Researcher: The target is a type II secretory pathway component from the Stutzerimonas stutzeri subgroup, possibly a single domain of it.

Target sequence: MTAAVERQAPATLHLQAIFRGAQSARAVLNGQSLRVGDTLADARVLAINTNSVLIERDGQQQTLRLVAPIITPSQVRP

Starting antibody Fv: VH: QVQLQQSGAELMKPGASVKISCKATGYSLTKARMEWVKQRPGHGLEWIGEIIESLDFIHYNEKFKGKATFTADKSSNTAYMQLSSLTSEDSAVYYCARRPFKSRKPPRYWGQGTSVTVSS VL: DIKMTQSPSSMYASLGERVTITCKASQDISNLLNWFQQKPGKSPKTLIYRASNLYDGVPSRFSGSGSGQDYSLTISSLEYEDMGIYYCLQDSASPWTFGSGTKLEIK

Backbone model:
């Protein structure tokens, strides 16, 4: 068989930041700034909330939550 | 076969509202991404927005916020667009179109268009 | 909004000629560029999706190419039935936006 094996998992998307400006909200997914309705790879942004983003892939919804920024100074173990 | 049948031509007065229907046959609206497009003679095509009933998602082009309102009636398998506070700028042919629910293909099926004419 | 600059606005070509129509996006749209044909009094018909994929039932004389911001539609050998208006559409960023159209006439 020369056809490629179907992908076993979609690319993982990471929500890195949410910005709320005077004009619109934007979310950073895998380094890309997106608004509601924008597409990255096979995912579409449906909503940008305070600490989460709702995406969909082929009709399946997924909530992405902010990955807590690692604001851990060198004193991780007090 | 899959078809989109739109309501007939409308002659409207300024300030009125009009509701355009788009009845789907051959598939359920819950398996579709529906969008609306405006075409004025000589002005090309403008995307008005979309409604995806199964995702509770409605998204408007900012230009048409407050002008256009999308609804859908699952029991009659019909999508609607209402245009409010009509002006001569709203005179156009309006299309509904269906994108497949799964895939990122552009619309395969288009309605036949609904002509709206706003006269003084 | 992403501006789609489509060229030319109109053109004449002879039967059998190779025809190329271009669209330039104001930013990278990651190949989310579609081509439509519209004949007078008819609804638009999709030709090409995702820059280079031929839609079902579209003759193989149509092809699409490009990436990033720059995209082209090519008709390898113009036929009479190819007269009409051609539009590009980006569906990468909301609002989705069309090019202004190219009217193709046969001389």

With residues numbered sequentially along each chain, how does this design sit?

Modeller: All structures and binding effects here come from prediction rather than measurement. The Fv lies across the target's strands and loops. Heavy-chain Arg33 and Glu50 form salt bridges with target Glu56 and Arg44, respectively. Heavy-chain Phe57 rests on target Val36 and Leu46, while Leu55 and Phe101 of that chain sit by target Gly59. Light-chain CDR3 hydrogen-bonds along the target's Arg35 to Thr39 stretch and lays Trp96 against target Arg44.

Researcher: What does a trial of heavy-chain R33V, F57L and F101P with light-chain S94G do?

Modeller: Predicted binding is far weaker, with no reliable placement on the target. Valine cannot keep the salt bridge to target Glu56, and two aromatic rings disappear, so the damage may have several sources.

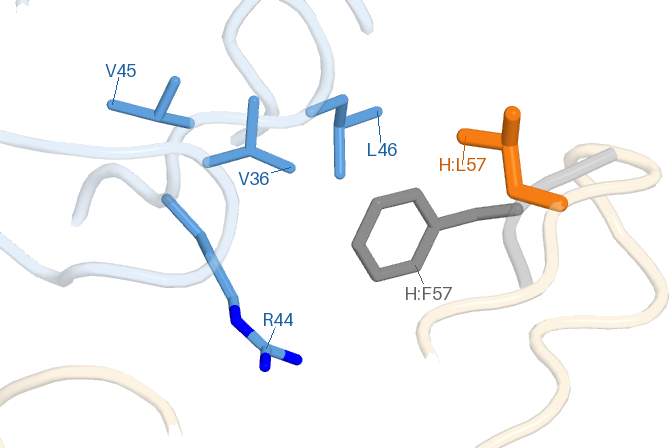
Heavy-chain F57L is overlaid on the earlier pose near target Val36 and Leu46, with the old side chain gray, the new one orange and target residues blue. Here and below, any dashes link polar atoms that lie close in one sampled model; the description keeps to bonds found in a majority of the models.

Researcher: And heavy-chain L55I with light-chain S92G?

Modeller: The pair underperforms in silico. Heavy-chain Leu55 touches target Glu56, Gly59 and Gln61, but isoleucine, which branches nearer the backbone, keeps only Gln61. Light-chain Gly92 preserves the backbone hydrogen bond to target Thr39, so the lost packing is a plausible cause.

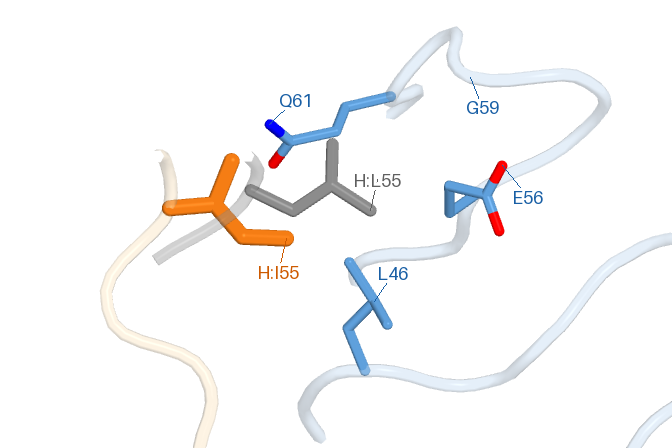
Heavy-chain L55I is shown with target Glu56, Gly59 and Gln61.

Researcher: What about heavy-chain L55I with light-chain D91E?

Modeller: That is predicted to impair binding severely, leaving no dependable pose. Light-chain Asp91 only grazes target Thr39, so its contacts do not explain why this pairing fares worse than the previous one.

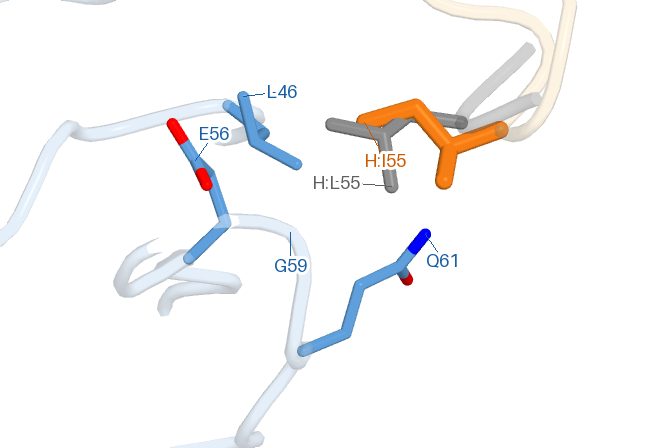
Heavy-chain L55I is overlaid on the earlier pose beside target Leu46, Glu56 and Gln61.

Researcher: How do heavy-chain H59W and light-chain W96D fare?

Modeller: They underperform badly in silico, and the complex becomes uncertain. Heavy-chain His59 hydrogen-bonds to the backbone of target Val36, where tryptophan may be too bulky. Aspartate could attract target Arg44, but lacks the broad ring that light-chain Trp96 sets against it.

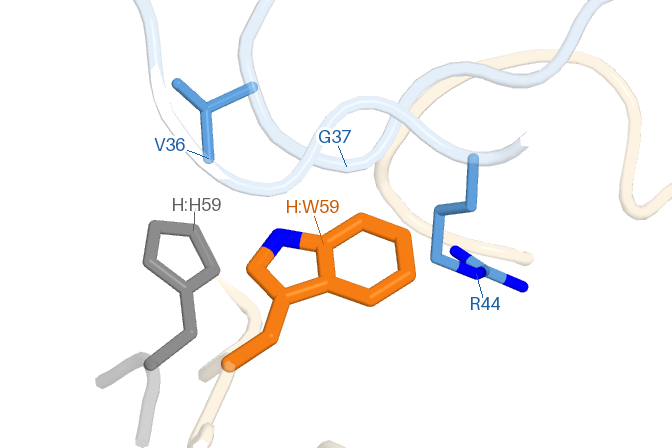
Heavy-chain H59W is shown near target Val36, Gly37 and Arg44.

Researcher: What of heavy-chain R33Y, S103R and P106R with light-chain A93K?

Modeller: This set is predicted to improve binding and becomes the current lead. Heavy-chain Tyr33 packs and hydrogen-bonds with target Glu56, without arginine's positive charge beside target Arg44. Heavy-chain Arg103 trades a backbone hydrogen bond to target Asp58 for packing there and a salt bridge to Asp42. Light-chain Lys93 settles against target Asp38, while heavy-chain Arg106 finds no stable partner. Positive charge plausibly suits these acidic patches, though no mutation is isolated.

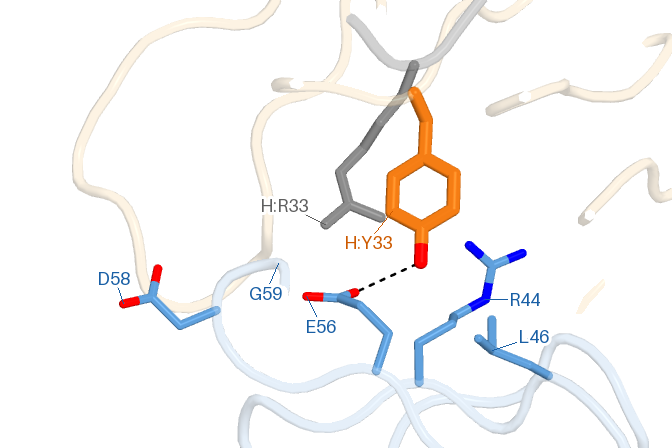
Heavy-chain R33Y is shown with target Arg44, Leu46 and Glu56.

Researcher: From there, what about heavy-chain Y33F and F57L with light-chain D91E and S94K?

Modeller: Predicted binding is much weaker, and no trustworthy pose emerges. Phenylalanine lacks the hydroxyl that bonds to target Glu56, leucine offers less surface to Val36 and Leu46, and lysine may crowd Gly37. Any of the mutations could contribute.

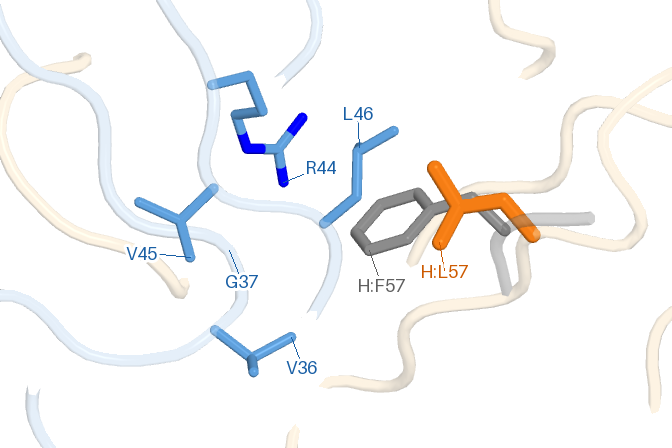
Heavy-chain F57L is overlaid on the earlier pose near target Val36 and Leu46.

Researcher: And heavy-chain Y33F with L55I?

Modeller: These are predicted to diminish binding sharply, again without a credible placement. In the current lead, heavy-chain Leu55 touches target Leu46, Glu56 and Gln61, next to the Tyr33 hydrogen bond. Both mutations look conservative, but together they may undo the fit around target Glu56.

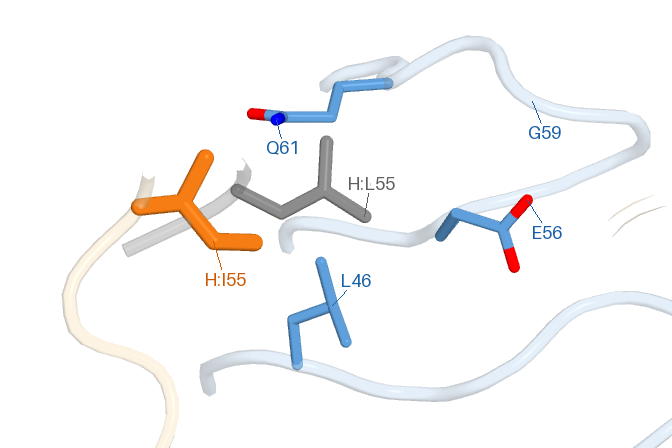
Heavy-chain L55I is shown with target Leu46, Glu56 and Gln61.

Researcher: What happens with light-chain L32I and S92L?

Modeller: The variant underperforms in silico. Light-chain Ile32 loses leucine's contact with target Thr39. Light-chain Leu92 keeps the backbone hydrogen bond and adds its own packing on that threonine, apparently without compensating.

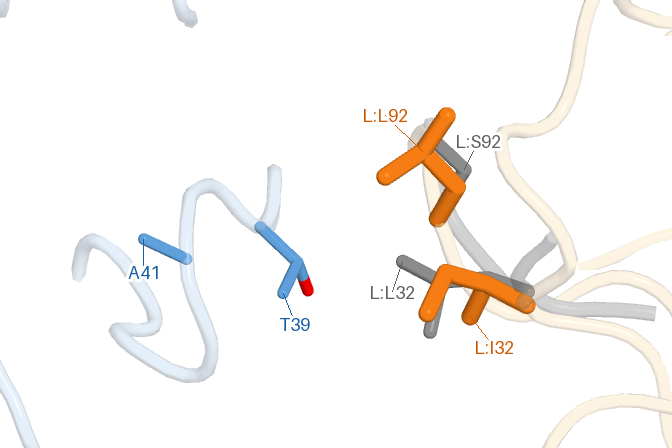
Light-chain S92L and L32I are shown near target Thr39 and Ala41.

Researcher: How about the heavy-chain reversions Y33R and R103S?

Modeller: Predicted binding is weaker. Heavy-chain Arg33 regains its salt bridge to target Glu56 but again sits near the positive Arg44, and heavy-chain Ser103 loses hold of target Asp42 and Asp58. This supports the current lead's pair without separating their contributions.

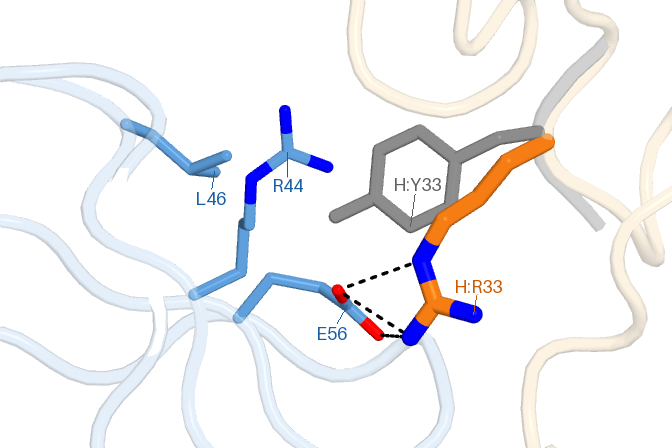
Heavy-chain Y33R is shown with target Arg44, Leu46 and Glu56.

Researcher: What does heavy-chain R108Y with light-chain S92N do?

Modeller: It is predicted to boost binding, and both mutations are carried forward. Heavy-chain position 108 has no lasting target contact either way, and light-chain Asn92 keeps the same backbone bond to target Thr39. The benefit may be indirect: heavy-chain Arg103 gains hydrogen bonds to target Gln8 and Asp58, and heavy-chain Arg104 a salt bridge to Asp42.

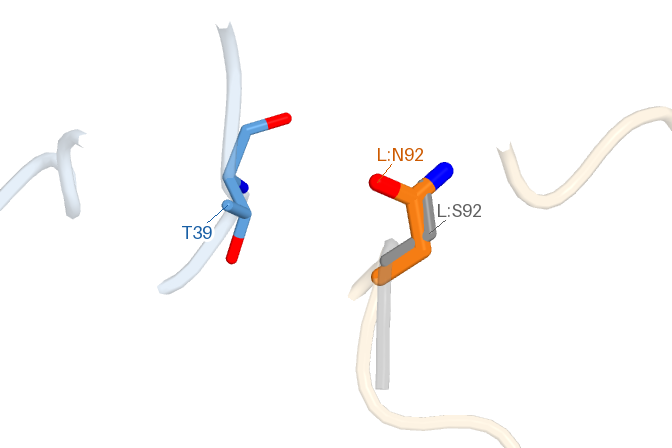
Light-chain S92N is shown beside target Thr39.

Researcher: And heavy-chain L29I with R99K?

Modeller: Predicted binding is essentially unchanged, so the current lead stays. Heavy-chain position 29 remains off the interface, and lysine at 99 leaves a positive charge near target Arg44, just as arginine does.

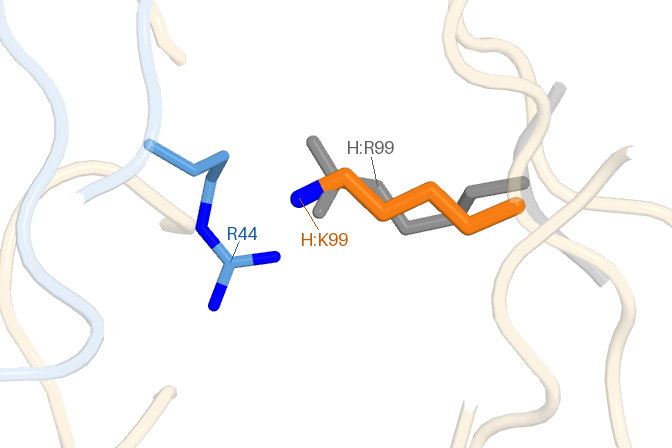
Heavy-chain R99K is shown near target Arg44.

Researcher: What about heavy-chain F57I and R104T?

Modeller: They are predicted to impair binding greatly. Heavy-chain Ile57 merely brushes target Leu46 and Leu54, where phenylalanine covers Val36 and Leu46, and heavy-chain Thr104 loses the salt bridge to target Asp42. The binder shifts and gives up packing on target Glu56, suggesting that the ring helps hold its position.

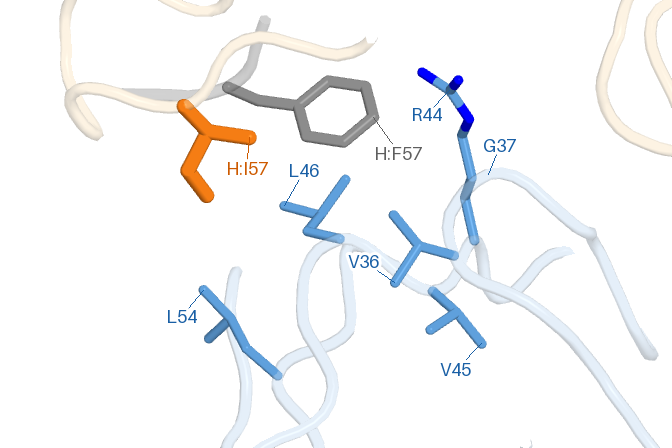
Heavy-chain F57I is shown with target Val36, Leu46 and Leu54.

Researcher: How do light-chain R50K and N92P compare?

Modeller: They underperform in silico. Light-chain Lys50 keeps the charge but loses arginine's salt bridge to target Asp42, perhaps through shorter reach. Light-chain Pro92 retains the backbone bond to target Thr39, though heavy-chain hydrogen bonds to target Val36 and Asp58 disappear.

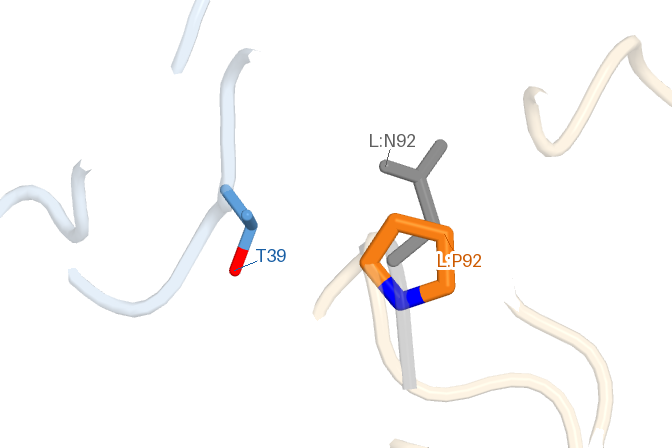
Light-chain N92P is shown beside target Thr39.

Researcher: And heavy-chain E50L with F57V?

Modeller: Predicted binding is far weaker. Heavy-chain Leu50 cannot form the salt bridge to target Arg44, and heavy-chain Val57 scarcely reaches the hydrophobic patch at target Leu46. The binder moves, and although light-chain Asp91 picks up target Arg44, packing on Glu56 is lost.

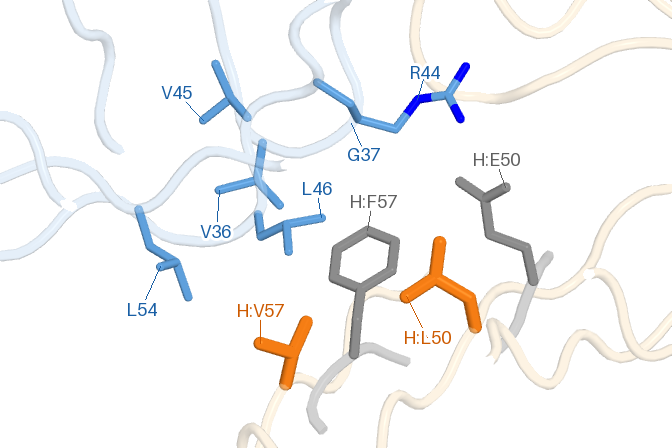
Heavy-chain F57V and E50L are shown with target Val36, Arg44 and Leu46.

Researcher: What comes of heavy-chain F101Q with light-chain N92S?

Modeller: The pair is predicted to diminish binding markedly. Heavy-chain Gln101 still touches target Gly59 but loses the ring's contact with Glu56, while light-chain Ser92 keeps the bond to target Thr39. A flat ring may suit the exposed backbone at a glycine, though such modest contact changes do not fully explain the drop.

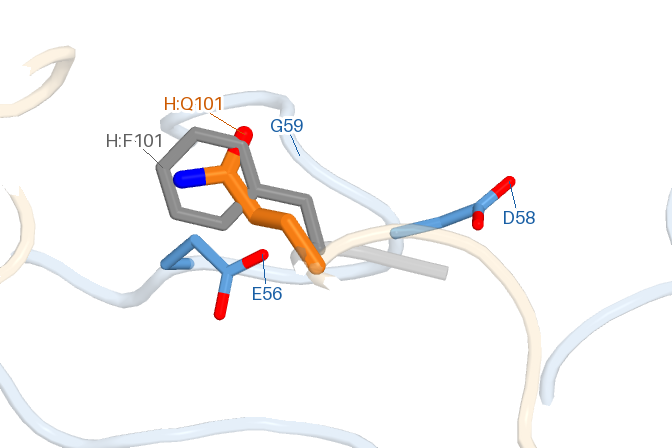
Heavy-chain F101Q is shown with target Glu56, Asp58 and Gly59.

Researcher: What about heavy-chain R103P and R106T?

Modeller: The variant performs about the same in silico and is not adopted. Heavy-chain Pro103 keeps only packing on target Asp58, dropping the hydrogen bonds and the Asp42 salt bridge. Heavy-chain Thr106 loses the salt bridge that Arg106 makes to target Glu56 in the current lead. New contacts, including heavy-chain Lys102 against target Asp42, may compensate, so these bridges seem replaceable.

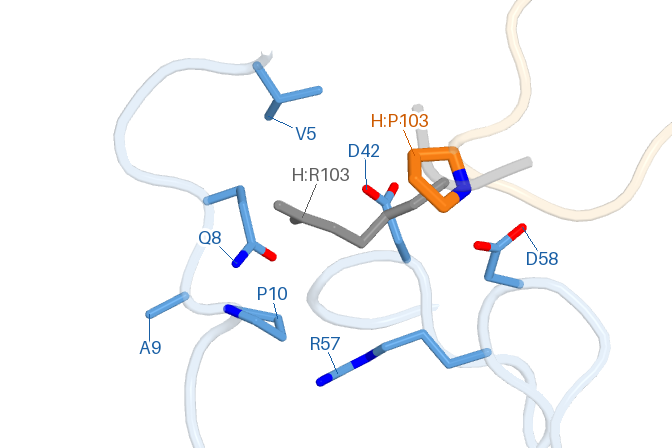
Heavy-chain R103P is shown with target Gln8, Asp42 and Asp58.

Researcher: And heavy-chain I52A with D56G?

Modeller: This outperforms the current lead in silico and replaces it. Neither position holds a target contact before or after. Light-chain Asn92 and Lys93 gain hydrogen bonds to target Thr39, while heavy-chain Phe101 leaves target Glu56. Smaller residues may let heavy-chain CDR2 settle differently, but the contacts do not establish a cause.

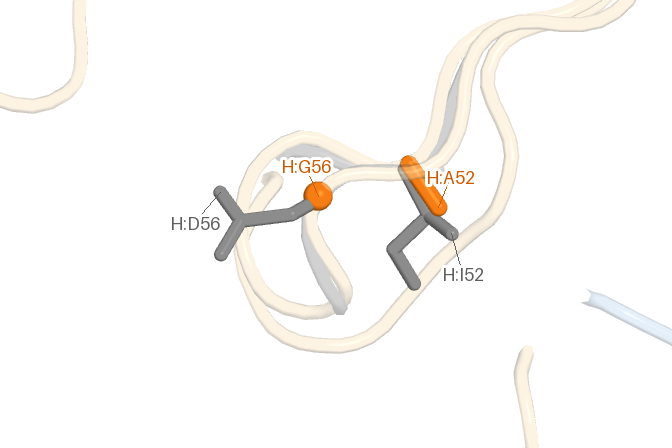
Heavy-chain I52A and D56G are shown with no target residue close enough to draw.

Researcher: Which design comes out best overall?

Modeller: That one, with a confidently modelled interface and far stronger predicted binding than the start. It carries heavy-chain R33Y, I52A, D56G, S103R, P106R and R108Y, plus light-chain S92N and A93K.

Final sequence: VH: QVQLQQSGAELMKPGASVKISCKATGYSLTKAYMEWVKQRPGHGLEWIGEIAESLGFIHYNEKFKGKATFTADKSSNTAYMQLSSLTSEDSAVYYCARRPFKRRKRPYYWGQGTSVTVSS VL: DIKMTQSPSSMYASLGERVTITCKASQDISNLLNWFQQKPGKSPKTLIYRASNLYDGVPSRFSGSGSGQDYSLTISSLEYEDMGIYYCLQDNKSPWTFGSGTKLEIK

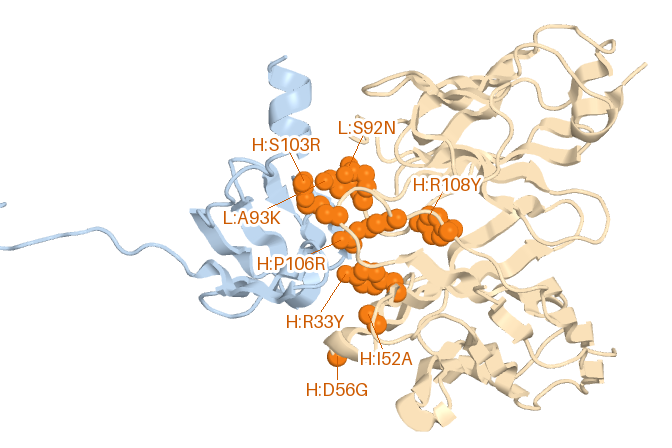
The final complex is shown with the target pale blue, the binder pale orange and side chains that differ from the start as orange spheres.

Researcher: So what does this target want from a binder?

Modeller: Since the mutations come in groups, each preference is an inference. The predictions favor heavy-chain Phe57 over target Val36 and Leu46, Leu55 against Leu46, Glu56 and Gln61, and Phe101 on Gly59. Heavy-chain Tyr33 gives target Glu56 an uncharged hydrogen-bond partner, and heavy-chain Glu50 and light-chain Trp96 meet target Arg44 with negative charge and an aromatic face.

They also favor heavy-chain His59 by target Val36, light-chain Leu32 and CDR3 backbone bonds at target Thr39, and a small light-chain Ser94 by target Gly37. Positive residues suit target Asp38 and Asp42, although heavy-chain Arg103 and Arg106 appear replaceable. Small residues at heavy-chain 52 and 56 are favored as a pair.

The predictions argue against replacing the interface's aromatic rings with smaller side chains, swapping its leucines for isoleucine, or removing the polar partners of target Arg44 and Glu56 at heavy-chain positions 50 and 33.